The binder covered a largely helical surface of a PduM family microcompartment protein from Vibrionaceae, where nonpolar side chains from helices, strands and adjoining loops lay among a scattering of charged groups. It was an 88-residue minibinder that met this surface mainly through its second and third helices. Every structure and every effect on binding described here was predicted by computation, not measured.

Target sequence: MSKTLSQQQRAVALHHSDLELGLSGVISRAPQCGVEEIQIVLPDLPFLKSLCEFDSTHKAVNTVLEAWSIGLKTVLVVHQQLIPLLSADRLGLLPTTIRDHKGVEVYWCDKPWLNYRDVALYSNCWLVTRKDVRLTDLANEHLQEHQVSLACLRR

Starting binder sequence: SESEGEILNPEEKERFRREFRRRLRELKRELEAEGVEYDESWEDAILEAFEKDLRENLTGAEMEEAMERLLSVFAKFARAQDEFRKSQ

Co-folded model of the target and the binder:
Amino acid sequence: MSKTLSQQQRAVALHHSDLELGLSGVISRAPQCGVEEIQIVLPDLPFLKSLCEFDSTHKAVNTVLEAWSIGLKTVLVVHQQLIPLLSADRLGLLPTTIRDHKGVEVYWCDKPWLNYRDVALYSNCWLVTRKDVRLTDLANEHLQEHQVSLACLRR
Amino acid sequence: SESEGEILNPEEKERFRREFRRRLRELKRELEAEGVEYDESWEDAILEAFEKDLRENLTGAEMEEAMERLLSVFAKFARAQDEFRKSQ
């Protein structure tokens, strides 16, 4: 039953500028290749903002929308310097996972207060929070003990 | 004709079509020599992508870059399919 989660995914890595090509026919055939995931490498902030707006007039965004429509998974591989600039209230709603360029997972919590229960599931990851977030002592201890890097939200 | 990086005229577009097909054939031979097995329908898909880009690229330099990227994408997907088939 759970082997689908442990199954090695077939992934193709594309730079976001590759997605500006006329790839609709290629993307629609990706499942026939056994490709289940498109990794979008080092996107810039303008692309990410347009993606959050579902702007189908942006060619690269439209390609990602097509991929989602046929059930392909995506991973945004974002340079760690951009992570503090991401918007949790927008990116956190997209049907995609996000990693930094070293493979560290990125998660969001848009709460003004974080107790232990709010952070207990996170380890070895980025946690993008509000700039003014406050943490209980136990929550903060958990982040430190489990290598969770706290990053503040940006516009 | 000699391109100066301006808007591509029909003759220049046809030259790009011939060049792209030549490079695609060469890439296919290289992949086959490596034992990469892929579905021939990928060629049709990549040619469709090329035609879409040809309609939208304005300069020869931009079209040259698009062709290079499309060939890279073709190879990535062909290798992915090969690995998938051999893993079954």

Each mutant carried one substitution in the binder and was compared with the running best, initially the starting design.

## Mutant 1: Q81V

Q81V replaced Gln81 in helix 3, which rested against the target's Cys33. The mutant ranked far lower than the starting design and was set aside. It could not be placed on the target with confidence, so its contacts were uncertain. Valine branches at its β-carbon and may have suited this helical position poorly.

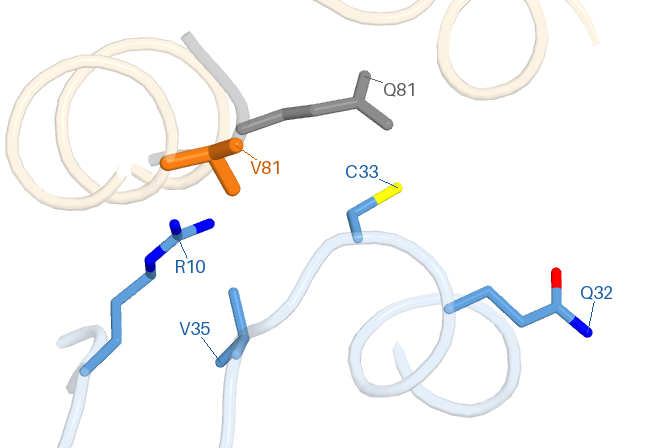
Q81V near Arg10, Gln32, Cys33 and Val35, with the old side chain in gray, the new one in orange and these target residues in blue. Here and below, any dashes link polar atoms that lie close in one sampled model; a bond that most other predictions lack is treated as absent in the text.

## Mutant 2: D53N

D53N altered Asp53 in helix 2, which touched the target's Leu21 and hydrogen-bonded to the backbone of Gly22. This mutant greatly outperformed the starting design in silico and became the running best. Asn53 stayed against Leu21 and hydrogen-bonded to that residue's backbone instead. Elsewhere, the binder's Ala45, Val73 and Phe77 gained contacts with the target's Gly25, Leu23 and Leu14, respectively, while Lys52 lost its hydrogen bond to the target's Ser24. A neutral amide, able to donate a hydrogen bond, probably suited this partly nonpolar loop better than a carboxylate.

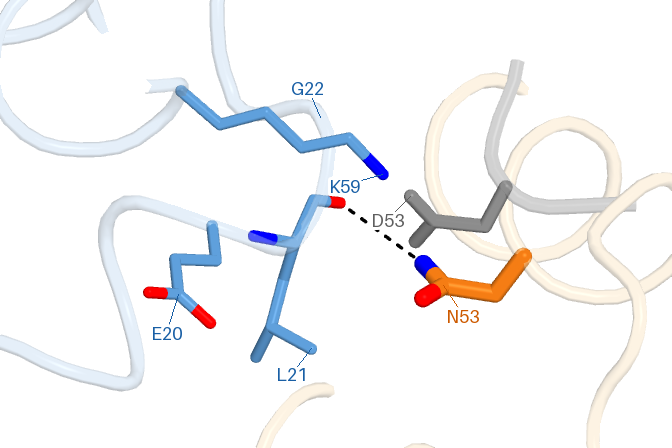
D53N beside the target's Glu20, Leu21, Gly22 and Lys59.

## Mutant 3: Y38F

Y38F removed the hydroxyl from Tyr38, a loop residue with no persistent target contact. The ranking was essentially unchanged, and tyrosine was retained. Phe38 also stayed clear of the target, suggesting that the hydroxyl mattered little to the interface.

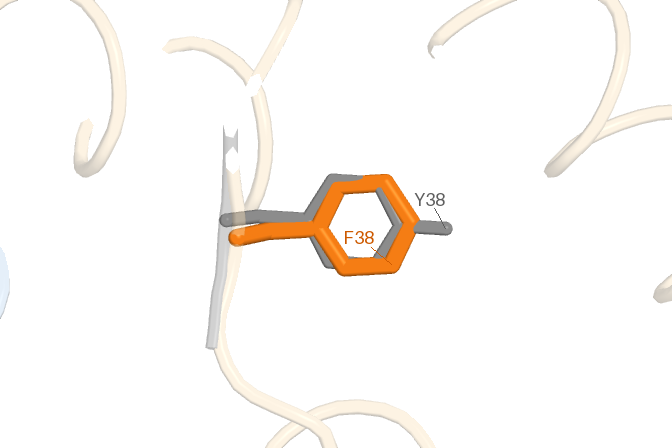
Y38F, with no target residue near enough to be drawn.

## Mutant 4: F77I

In helix 3, F77I replaced a ring that lay among the target's Val12, Leu14, Val26, Val35 and Ile38. The mutant ranked lower and was not kept. Of those partners, Ile77 reached only Val26. The binder's Lys76 also lost the target's Val12 and Ala13, and Phe84 lost Cys33, although Asp39 gained contact with Cys33 and Glu48 formed a salt bridge with the target's Arg29. The smaller side chain apparently could not span the hydrophobic patch.

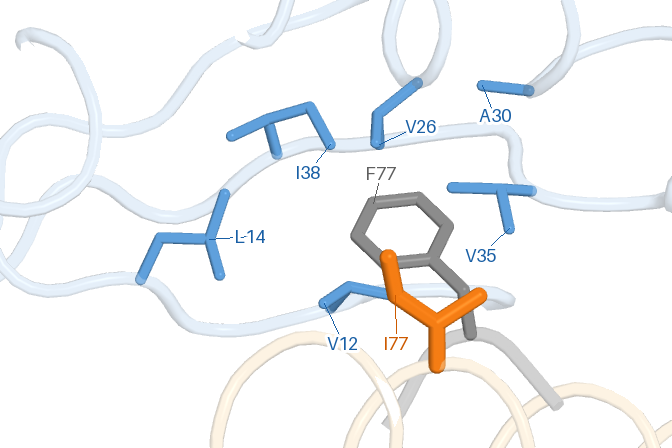
F77I among the target's Val12, Leu14, Val26, Ala30, Val35 and Ile38.

## Mutant 5: F84N

Near the end of helix 3, F84N exchanged a ring touching the target's Leu5, Arg10, Cys33 and Gly34 for a small amide. The mutant ranked about level with the running best, which stood. Asn84 touched only Gly34, so the ring's wider contacts seemed to contribute little.

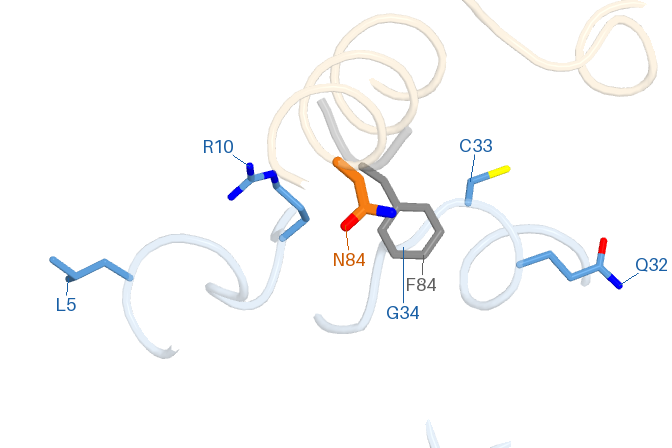
F84N near the target's Leu5, Arg10, Gln32, Cys33 and Gly34.

## Mutant 6: F84E

F84E put a negative charge in place of the same ring, with its contacts to the target's Leu5, Arg10, Cys33 and Gly34. The ranking hardly moved, and Phe84 remained. Glu84 likewise kept only Gly34. Tolerance of both an amide and an acid suggested a peripheral position open to solvent.

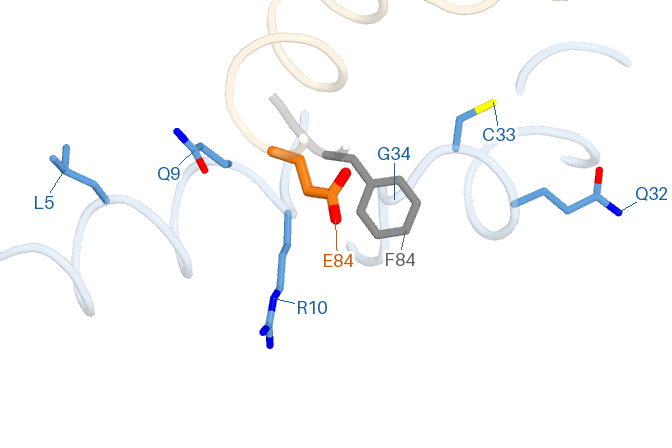
F84E near the target's Leu5, Gln9, Arg10, Gln32, Cys33 and Gly34.

## Mutant 7: E83I

E83I replaced Glu83 in helix 3, which only grazed the target's Gln9. The mutant underperformed the running best in silico and was dropped. Ile83 made no lasting target contact, and so small a change at the interface did not explain the result.

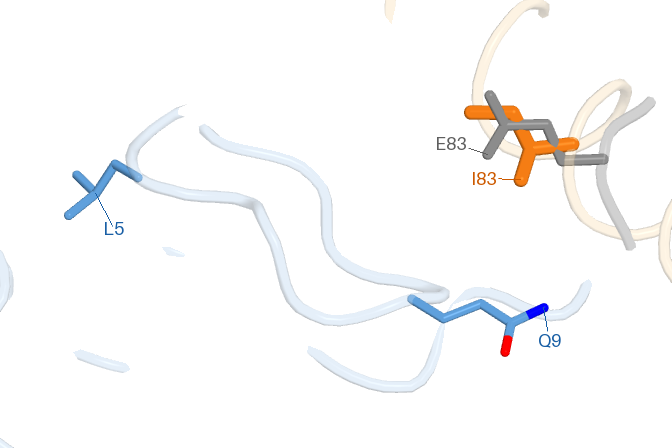
E83I with the target's Leu5 and Gln9.

## Mutant 8: A66V

A66V enlarged Ala66, a helix 3 residue just within reach of the target's Leu21. The two designs ranked about equally, so alanine stayed. Val66 settled against Leu21, and the binder's Arg69 against the target's Ser17, but this extra packing apparently offered little net benefit.

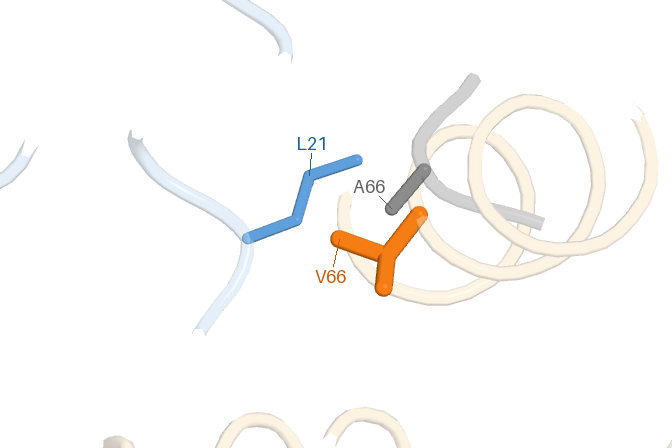
A66V beside the target's Leu21.

## Mutant 9: K52R

K52R changed Lys52 in helix 2, which by then only brushed the target's Gly22 and Ser24. It ranked lower than the running best and was not carried forward. Arg52 kept the positive charge and formed a hydrogen bond to the Gly22 backbone, so the contacts left the decline unexplained.

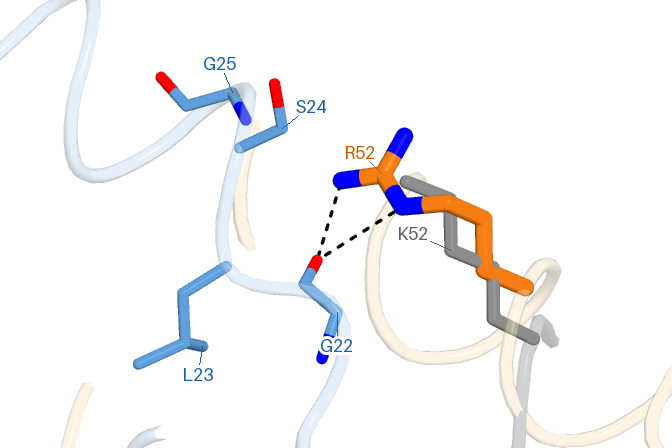
K52R alongside the target's Gly22, Leu23, Ser24 and Gly25.

## Mutant 10: W42L

W42L replaced Trp42 in helix 2, whose indole lay against the target's Val26, Arg29 and Cys33. The mutant ranked higher and became the running best, now carrying both D53N and W42L. Leu42 itself only skimmed Val26 and Arg29. However, the binder's Ser41 gained a backbone hydrogen bond to Arg29, Ile46 met Val26, and Phe77 gained the target's Ala30 while losing Leu14. Removing the bulky indole may have let neighbouring residues seat better against the target helix.

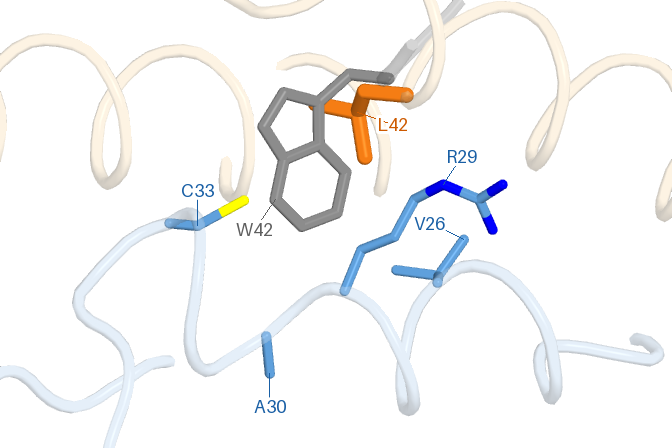
W42L facing the target's Val26, Arg29, Ala30 and Cys33.

## Mutant 11: F77L

F77L substituted leucine for Phe77, which now contacted the target's Val12, Val26, Ala30, Cys33 and Val35. In silico, the mutant underperformed by a wide margin, and phenylalanine was kept. Leu77 made only glancing contact with this patch. The binder also lost the contacts of Ser41 and Ala45 with the target's Arg29 and Gly25, and the backbone hydrogen bond from Gln81 to Cys33. As with isoleucine, hydrophobicity seemed insufficient without the ring's size and shape.

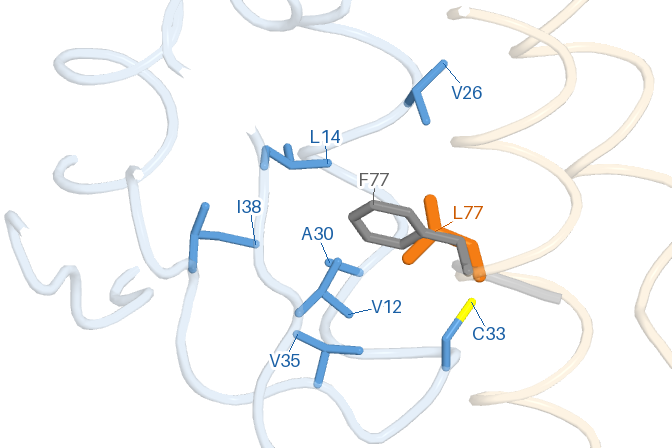
F77L among the target's Val12, Leu14, Val26, Ala30, Cys33, Val35 and Ile38.

## Mutant 12: E56W

E56W replaced the loop residue Glu56, which formed a salt bridge with the target's Lys59. The mutant was roughly tied with the running best and was not adopted. Trp56 lay against the target's Leu21 and Lys59, and the binder's Lys52 gained contact with Gly22. The new packing may have offset the lost charge pair.

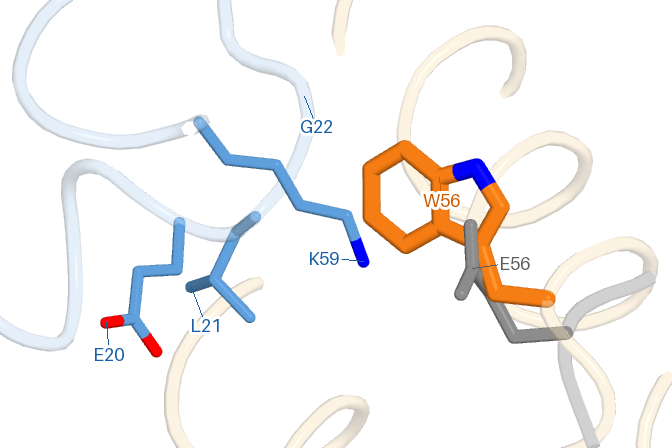
E56W near the target's Glu20, Leu21, Gly22 and Lys59.

## Mutant 13: Q81Y

Q81Y changed Gln81, which now hydrogen-bonded to the backbone of the target's Gln32, touched Cys33 and shared a backbone-to-backbone hydrogen bond with it. The ranking stayed much the same, leaving glutamine in place. Tyr81 lost the Gln32 bond but preserved the Cys33 interactions, while the binder's Leu42 and Phe77 gained contacts with the target's Val26 and Leu14, respectively. Unlike valine, glutamine and tyrosine are long and unbranched at the β-carbon, which may explain why both were accommodated.

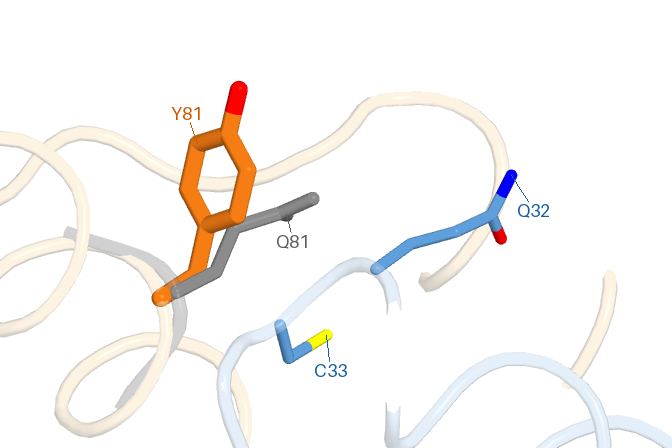
Q81Y beside the target's Gln32 and Cys33.

## Mutant 14: F77R

F77R introduced arginine where Phe77 met the target's Val12, Val26, Ala30, Cys33 and Val35. This mutant ranked far lower, and the running best was unchanged. No reliable arrangement of the complex emerged. Burying a charge among nonpolar side chains was the likely obstacle.

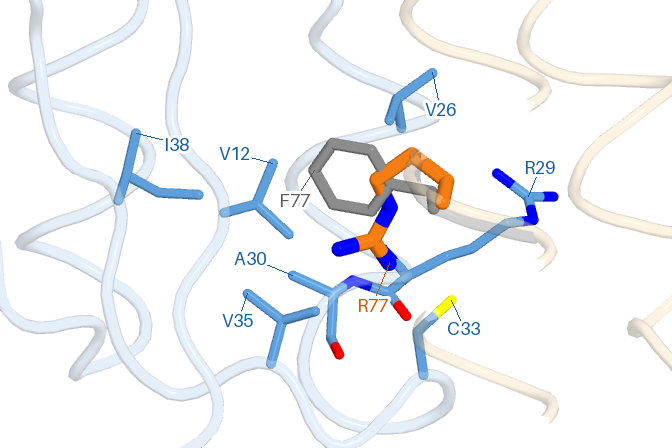
F77R laid onto the earlier design's pose, with the target's Val12, Val26, Arg29, Ala30, Cys33, Val35 and Ile38.

## Mutant 15: E83V

E83V replaced Glu83, which at this stage made marginal contact with the target's Arg10. The mutant ranked on a par with the running best and did not displace it. Val83 rested against the target's Gln9. Valine and isoleucine are chemically similar and were tried in different backgrounds, so the cause of their different outcomes remained unclear.

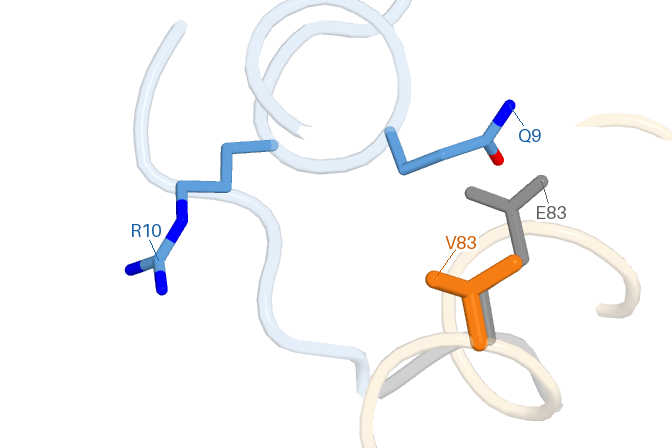
E83V with the target's Gln9 and Arg10.

## What the predictions favored

The best design overall carried D53N and W42L. It ranked far higher than the starting design, and its interface was predicted with confidence.

Final binder sequence: SESEGEILNPEEKERFRREFRRRLRELKRELEAEGVEYDESLEDAILEAFEKNLRENLTGAEMEEAMERLLSVFAKFARAQDEFRKSQ

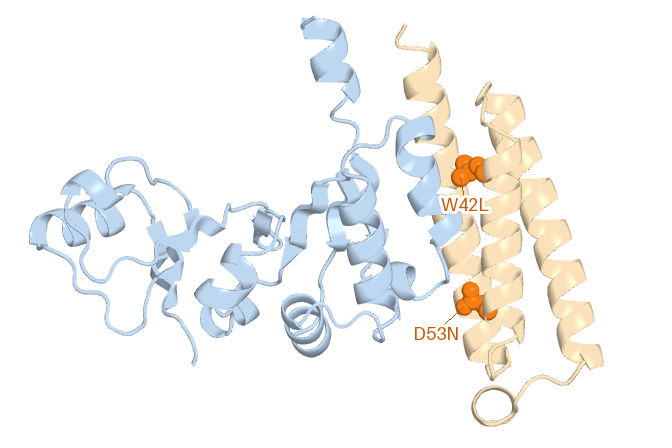
The whole final complex, with the target in pale blue, the binder in pale orange and the side chains changed by D53N and W42L as orange spheres.

The predictions favored phenylalanine at binder position 77, covering the target's hydrophobic patch around Val12, Val26, Ala30 and Val35. They preferred a neutral amide to an acid at position 53, beside the target's Leu21, and leucine to tryptophan at position 42, with the binder's Ser41, Ala45 and Ile46 lying along the target helix. Position 81 accepted glutamine or tyrosine against the target's Cys33.

In the final model, the binder's Arg69 also formed a salt bridge with the target's Asp18, Leu70 and Val73 covered the target's Leu21 and Leu23, and Lys76 hydrogen-bonded to the backbone of the target's Ala13. These positions were never varied, so their preferences remained untested. Binder positions 38, 56, 66 and 84 tolerated the substitutions tried without benefiting from them.

For predicted binding, the choices to avoid were smaller aliphatic residues or arginine at position 77, valine at 81, arginine at 52 and isoleucine at 83.